# Shaping a nanobody against a ribosomal-protein acetyltransferase

The target is a ribosomal-protein-alanine N-acetyltransferase from an unclassified Actinomycetota bacterium, possibly just one domain of it. The site spans a helix and the neighbouring strands near the N-terminus.

Target sequence: MVAEDTSGDIIGVCELLRGWKDPASAFIHSFYIIKKYRHQGIGRKLLQFVIDMLKASAFNSVSLTVAPDNNAAAKLYLNEGFEIKSILKNEYGPGIDRYLMEKML

Starting nanobody: EVQLQESGGGLVQAGGSLRLSCAASGSISSDDFLGWYRQAPGKQREVVAVIMISGVKLYVDSVKGRFTISRDNAKNTVYLQMNSLKPEDTAVYYCNVGTLGRGPSSEWGKGTLVTVSS

Here is the predicted structure of the unmutated complex.
Amino acid sequence: MVAEDTSGDIIGVCELLRGWKDPASAFIHSFYIIKKYRHQGIGRKLLQFVIDMLKASAFNSVSLTVAPDNNAAAKLYLNEGFEIKSILKNEYGPGIDRYLMEKML
Amino acid sequence: EVQLQESGGGLVQAGGSLRLSCAASGSISSDDFLGWYRQAPGKQREVVAVIMISGVKLYVDSVKGRFTISRDNAKNTVYLQMNSLKPEDTAVYYCNVGTLGRGPSSEWGKGTLVTVSS
């Protein structure tokens, strides 16, 4: 899914994948707002819209990974009802850990 | 209460264009979004494009660059310009008003049928 401003310029993206083992689960593969559009509430609105659409499409859960030191993203996800379910160690390279976060829908 | 009426569907050959219209009556709030959804036979209804009151537009990847959503605020009307149509775009198209945090309204119109022949 791609977000555009009123002029048609790209603002950000949210890319979703369906779970291989559980087709009622979704995974946010990419979620990002272009730097010049950050801190305007657009990320929260896009995330809220995606959650709304997943609920309407009968998904039971949505998950994502986030770097532990990405405090702004982790705070956003916690505020939107995601919970840290586990720490994925070395999955993105040696010494690179990620939080696995999940929201039940 | 917002009431919606879709129009502009029809039969078109692949590569062709159609413009859908959705007339809305009633009050629209700042947290609302207006959008187009489609349902092909045997499939779930899926979002196609959305316009937020702020003017931010959202598109699914399969229609990005081919479809354009727009809004005429004075007429409370939302349009979907569909270009470069493909047979996989064949569906009943619905408009809906939703609210961030609550999702699309549970009240759906009859929709407008778009058929794209190869």
């Amino acid at each position: 899914m791609v977000a555009e401003d009123t002029s048609g310029d790209i603002i950000g993206v949210c890319e979703l994948l369906r779970g291989w083992k559980d087709p009622a689960s979704a995974f946010i593969h990419s979620f990002y707002i272009i730097k010049k559009y950050r801190h305007q509430g657009i990320g929260r609105k896009l995330l809220q819209f995606v959650i709304d659409m997943l609920k309407a499409s009968a998904f039971n859960s949505v998950s994502l990974t986030v770097a532990p030191d990405n405090n702004a993203a982790a705070k956003l996800y916690l505020n939107e009802g995601f919970e840290i379910k586990s720490i994925l160690k070395n999955e993105y390279g040696p010494g690179i850990d990620r939080y696995l976060m999940e929201k039940m829908l | 209460e917002v009431q919606l009426q879709e129009s502009g569907g029809g039969l078109v050959q692949a590569g062709g264009s159609l413009r859908l219209s959705c007339a809305a009556s009633g009050s629209i709030s700042s947290d609302d979004f207006l959008g187009w959804y489609r349902q092909a036979p045997g499939k779930q209804r899926e979002v196609v494009a959305v316009i937020m009151i702020s003017g931010v537009k959202l598109y699914v990847d399969s229609v990005k660059g081919r479809f354009t959503i727009s809004r005429d605020n004075a007429k409370n009307t939302v349009y979907l310009q569909m270009n470069s149509l493909k047979p996989e775009d064949t569906a009943v198209y619905y408009c809906n008003v939703g609210t961030l945090g609550r999702g699309p309204s549970s009240e759906w119109g009859k929709g407008t049928l778009v058929t794209v022949s190869s």

Nothing here is measured: all structures and binding outcomes are computed. Numbering runs sequentially along each chain, with no antibody scheme, and residues belong to the binder unless marked as the target's. Each mutant is built on and compared with the current lead, the best design so far.

## The CDR2 strand and CDR3 loop

Problem: Would you expect L58M/Y59R to help the binder engage the target?

Solution: No, it is predicted to hinder engagement, and no reliable pose emerges. In the starting CDR2, L58 packs against target M1, A3, L46 and F49, while Y59 pairs backbones with target V2 and leans on target E4. More flexible side chains may hold this junction less well.

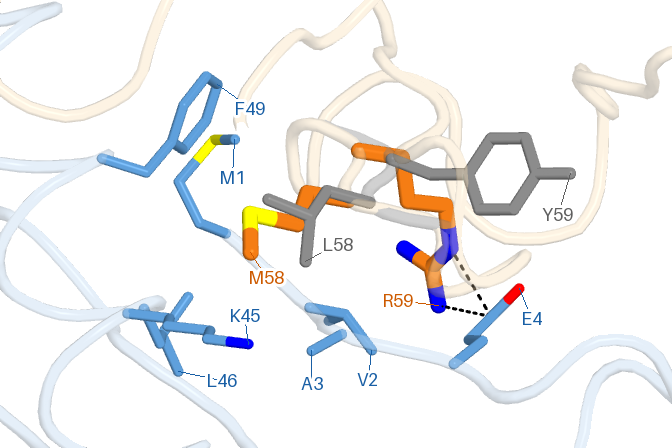
L58M/Y59R near target M1, V2, E4 and F49, with old side chains gray, new ones orange and target residues blue. Each close-up shows one of several predicted models, with close polar atoms joined by dashes; the discussion ignores those that don't recur across predictions.

Problem: Up, down or flat: binding after S54G/G103P?

Solution: Sharply down, by prediction, with no dependable pose. S54 only grazes target T6, and G103 target D52, so contacts explain little. Adding glycine and swapping another for proline may disturb both loops' shapes.

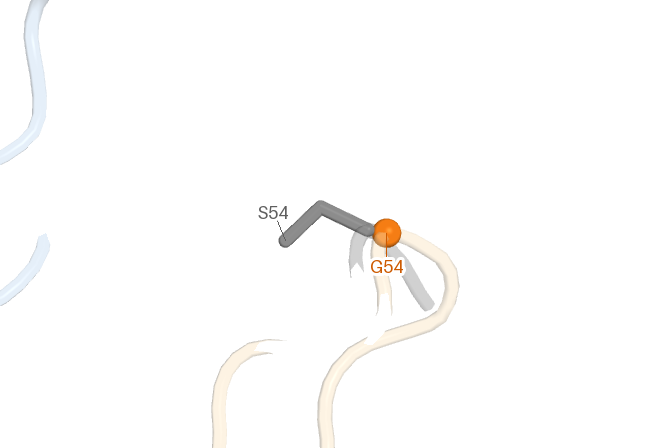
S54G, with no target residue near enough to draw.

Problem: Does the T99R/L100P mutant lose affinity?

Solution: Yes, predicted affinity falls and the pose becomes uncertain. In CDR3, T99 just brushes target D52, but L100 rests on target K45 and F49. Proline plausibly shortens that reach and constrains the loop.

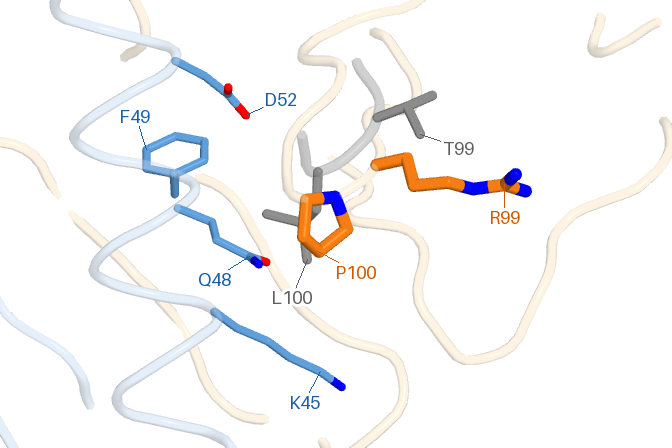
T99R/L100P near target K45, Q48, F49 and D52.

Problem: Would I regret ordering K57I/R102H?

Solution: No, predicted binding improves, and this becomes the current lead. I57 keeps lysine's backbone hydrogen bond to target E4 and adds packing on target T6. A branched side chain may suit this strand pairing. H102, like the arginine before it, hardly meets target D52, though its share of the gain is unknown.

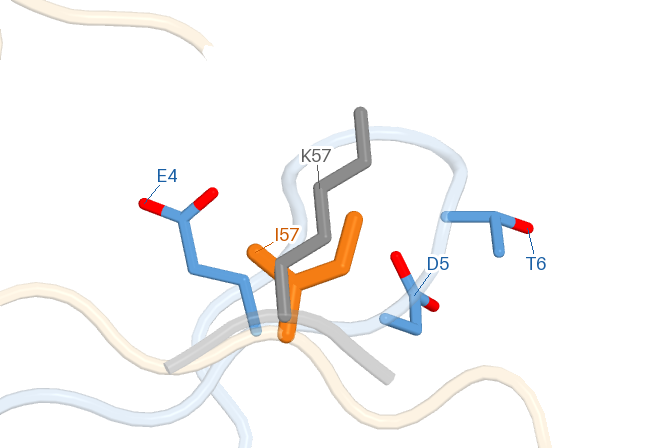
K57I beside target E4, D5 and T6.

Problem: Should M52L/I57K help engagement?

Solution: No, it is expected to hinder it badly. M52 in CDR2 touches target K45 and F49, whereas leucine reaches only the lysine. K57 keeps the backbone bond but gives up target T6. Framework V47 gains contact with target M53, apparently too little compensation.

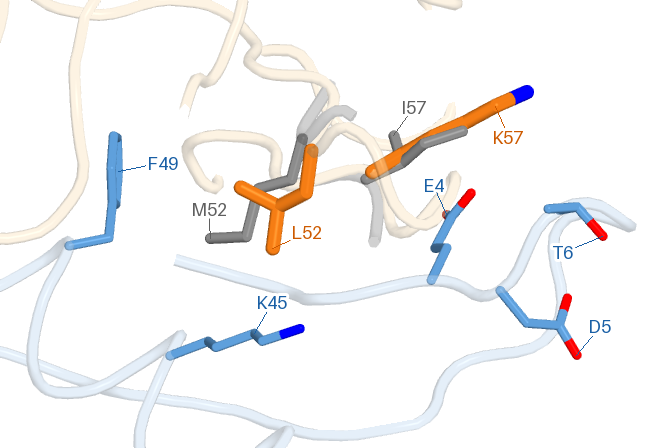
M52L/I57K near target E4, T6, K45 and F49.

## Side chains facing the helix

Problem: Which way does binding move after F33W/I57V?

Solution: Far down in the model, which finds no convincing pose. F33 in CDR1 sits against target F49 and M53, where tryptophan may be too bulky. Valine might also lose isoleucine's reach to target T6.

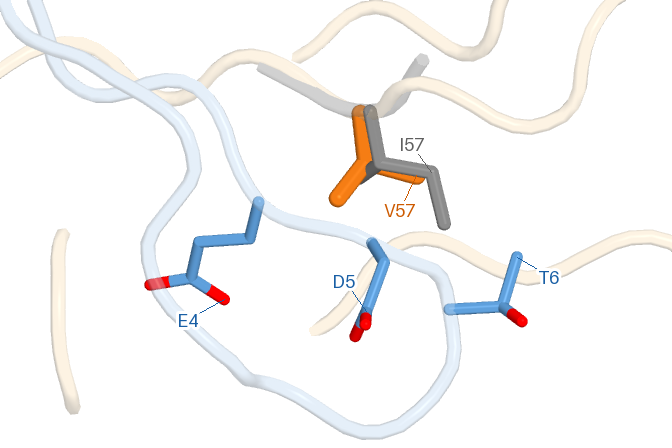
I57V beside target E4, D5 and T6.

Problem: Does F33Q/L100F cost affinity?

Solution: Yes, the predicted loss is large, and the pose is unresolved. Both original residues pack on target F49. Glutamine puts a polar group against that greasy surface, and a rigid ring may not fit where leucine does.

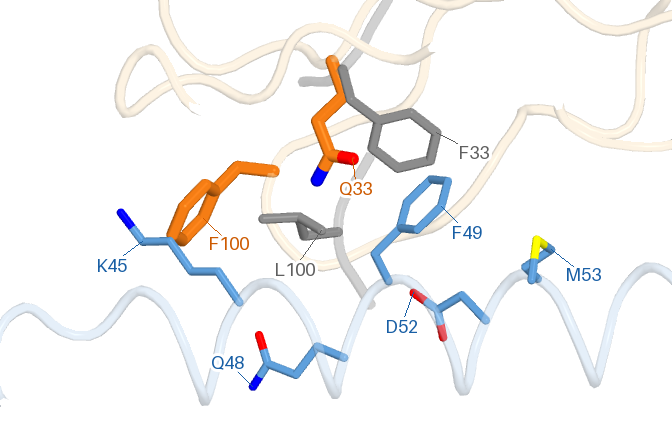
F33Q/L100F near target K45, F49, D52 and M53.

Problem: Is S54N/L58D an order I'd regret?

Solution: Probably; modelled binding is much worse, with no trustworthy pose. S54 in the current lead merely skims target K45. L58 lies among target M1, A3, L46 and F49, where burying aspartate's charge is likely costly.

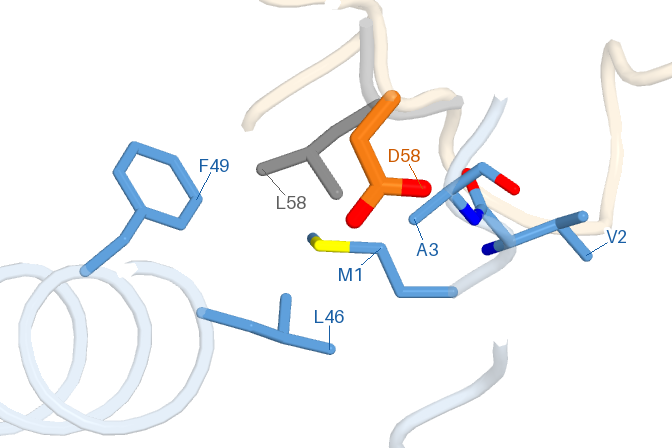
L58D laid onto the earlier design's pose, near target M1, A3, L46 and F49.

Problem: Would you expect L100N/G101N to aid engagement?

Solution: No, it should hinder it severely, and the model cannot place the binder reliably. Asparagine is a poor substitute for leucine's hydrophobic contact with target K45 and F49. G101 hydrogen-bonds to target D52 through its backbone, perhaps in a shape that favors glycine.

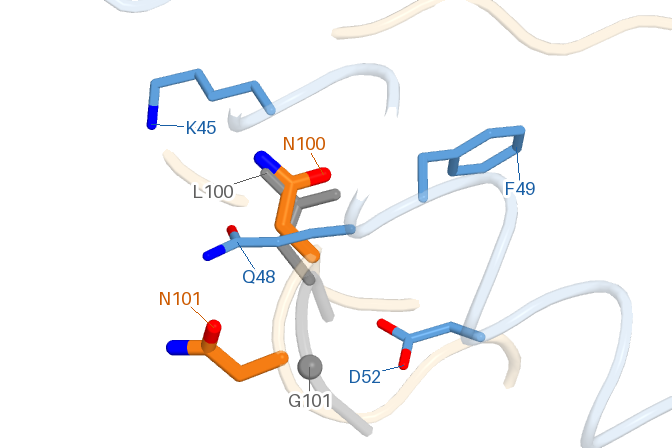
L100N/G101N near target K45, Q48, F49 and D52.

## CDR2 and the surrounding contacts

Problem: Up, down or flat after G55S/V56I/L58V?

Solution: Up, by prediction, and the current lead takes all three edits. V56 touches target I42, and the longer isoleucine also reaches target K45. V58 keeps target M1 and F49 but lets go of target A3 and L46. S55, like glycine, only skirts target E4, D5 and T6, while V47 gains target M53. The binder may seat better, but no single edit earns the credit.

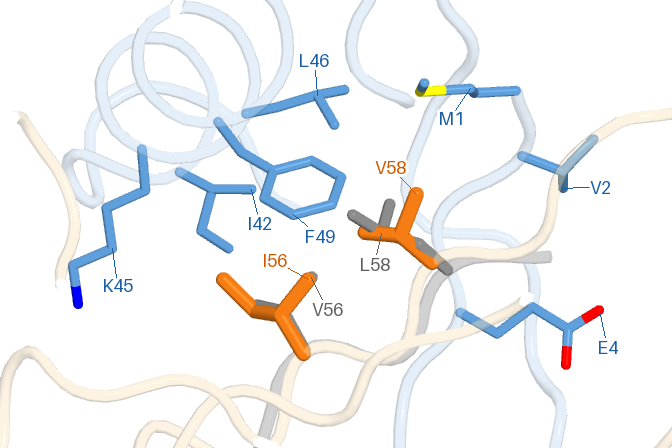
V56I/L58V near target M1, I42, K45 and F49.

Problem: Does the S54G/I56T/G103R mutant lose affinity?

Solution: Yes, a great deal in the model, leaving no credible pose. Threonine offers less hydrophobic surface than I56 for target I42 and K45. Positions 54 and 103 have little contact to lose, so any harm there may come through loop shape.

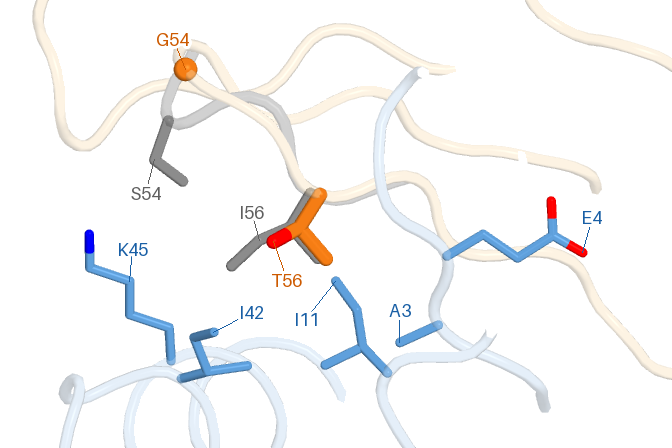
S54G/I56T near target I11, I42 and K45.

Problem: Would I regret S54D/G103N/P104D?

Solution: Probably; predicted binding worsens despite new contacts. D54 forms a salt bridge with target K45, and N103 packs on target D52 and K55. Framework Y37 and R45 reach target A56, and Q44 bonds to target R18. However, D104 loses proline's packing on target M53 and A56, F33 leaves target M53, and I56 leaves target K45. The lost hydrophobic packing seems to outweigh the gains.

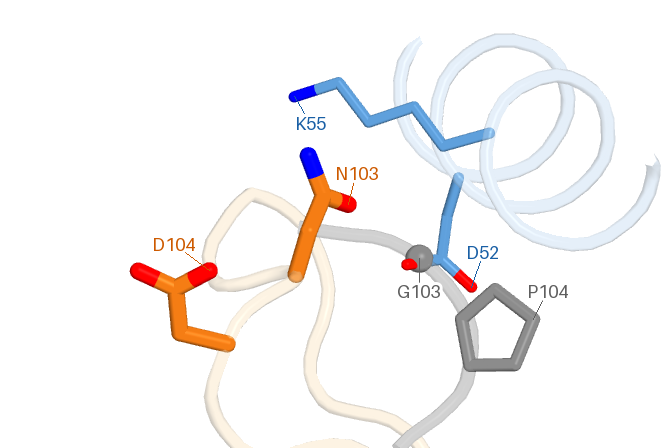
G103N/P104D near target D52 and K55, with the old binder laid onto the new pose.

Problem: Should M52V/I57N/Y59I help the binder engage?

Solution: No, computed engagement weakens. The backbone bonds to target E4 and V2 survive, but position 57 stops packing on target T6 and position 59 on target E4. V52 retains target F49, while both it and I56 lose target K45, which I53 picks up. Backbone pairing apparently benefits from side-chain support.

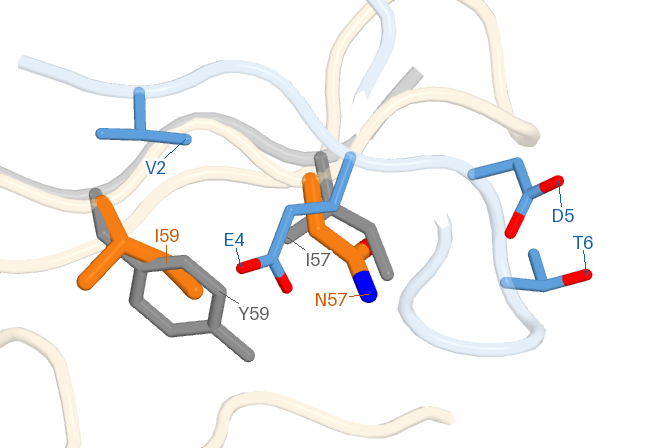
I57N/Y59I beside target V2, E4 and T6.

Problem: Where does binding go after V58L/T99R?

Solution: It is predicted to stay about flat, so the current lead stands. Leucine regains target A3 and L46, but V47 loses target M53 and I56 loses target K45. R99, like threonine, scarcely touches target D52. Its tolerance here points to proline as the likelier problem in T99R/L100P.

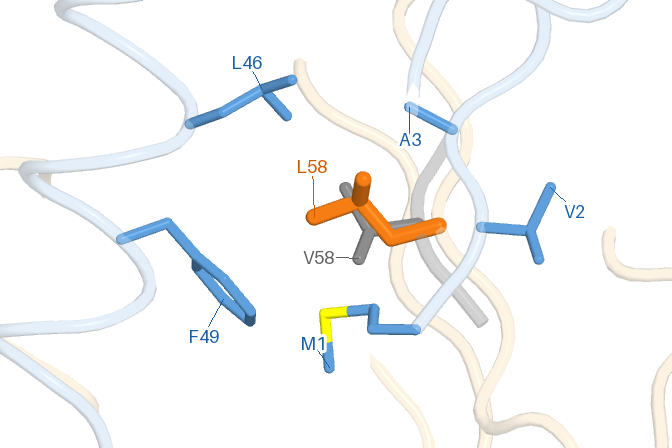
V58L near target M1, A3, L46 and F49.

Problem: Does V58F/G101R give up affinity?

Solution: Yes, the computed drop is large, and no firm pose remains. Phenylalanine may overfill valine's place against target M1 and F49. Arginine could in principle pair with target D52, but may disrupt G101's backbone bond to it.

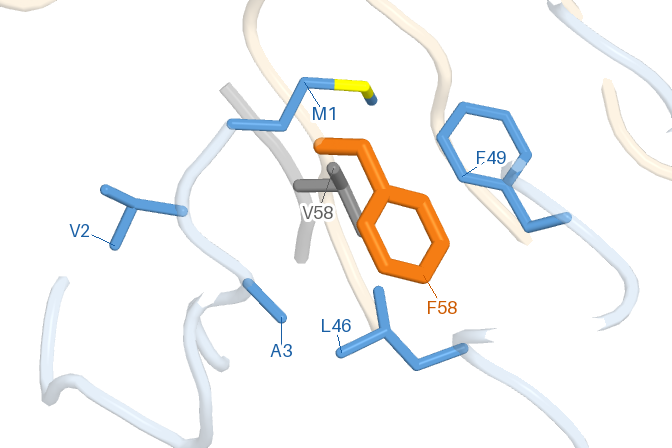
V58F near target M1, A3, L46 and F49.

Problem: Would I regret ordering F33Y/I57L?

Solution: No, predicted binding improves, making this the current lead. Y33 preserves the ring's packing on target F49 and M53 and adds a hydrogen bond to target D52, as its hydroxyl allows. L57 keeps the backbone bond and shifts its packing from target T6 to target E4 and D5. G103's backbone also bonds to target D52, while I56 loses target K45. Either edit could drive the gain.

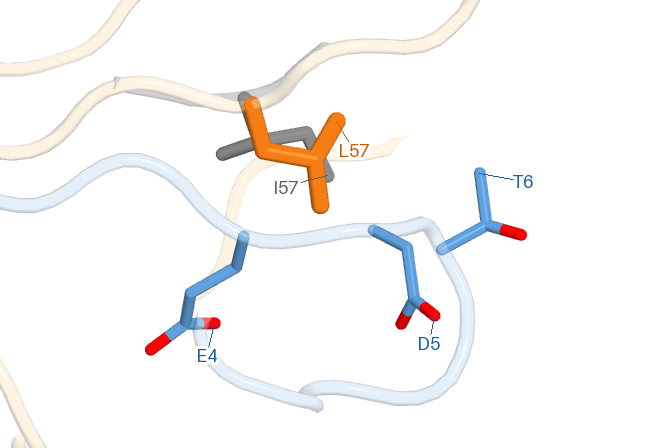
I57L beside target E4, D5 and T6.

## The whole interface

The best design overall carries F33Y/G55S/V56I/K57L/L58V/R102H. It has a confidently modelled interface and is predicted to bind far better than the start.

Final sequence: EVQLQESGGGLVQAGGSLRLSCAASGSISSDDYLGWYRQAPGKQREVVAVIMISSILVYVDSVKGRFTISRDNAKNTVYLQMNSLKPEDTAVYYCNVGTLGHGPSSEWGKGTLVTVSS

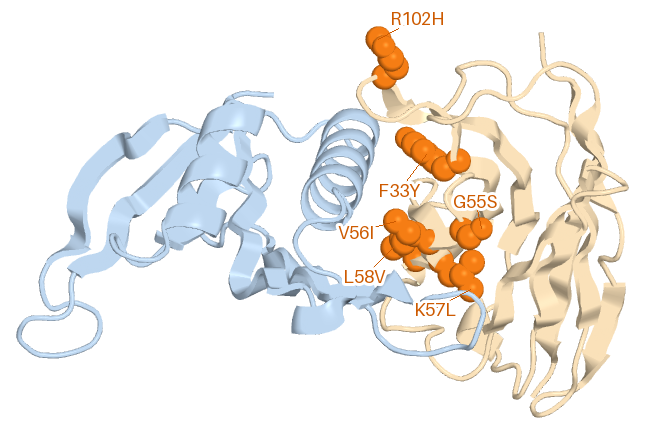
The final complex, with the target pale blue, the binder pale orange and side chains that differ from the start as orange spheres.

## What this target wants from a binder

The predictions favor hydrophobic cover for the target helix, especially target F49 and M53. That means phenylalanine or tyrosine at 33, methionine at 52, leucine at 100 and proline at 104, supported by Y37, V47 and V50. Target D52 takes hydrogen bonds from Y33 and the backbones of G101 and G103.

Along the target's first strand, the models favor backbone pairing through 57 and 59, with leucine or isoleucine at 57 and tyrosine at 59. Isoleucine at 56 covers target I11 and I42, and valine or leucine suits 58. D61's bond to target M1 and K64's salt bridge with target E4 also contribute contacts, though neither is tested.

The predictions argue against polar replacements for the packing residues, larger rings at 33, 58 or 100, and replacing S54, G101 or G103. Because every edit comes with others, these preferences remain inferences about individual positions.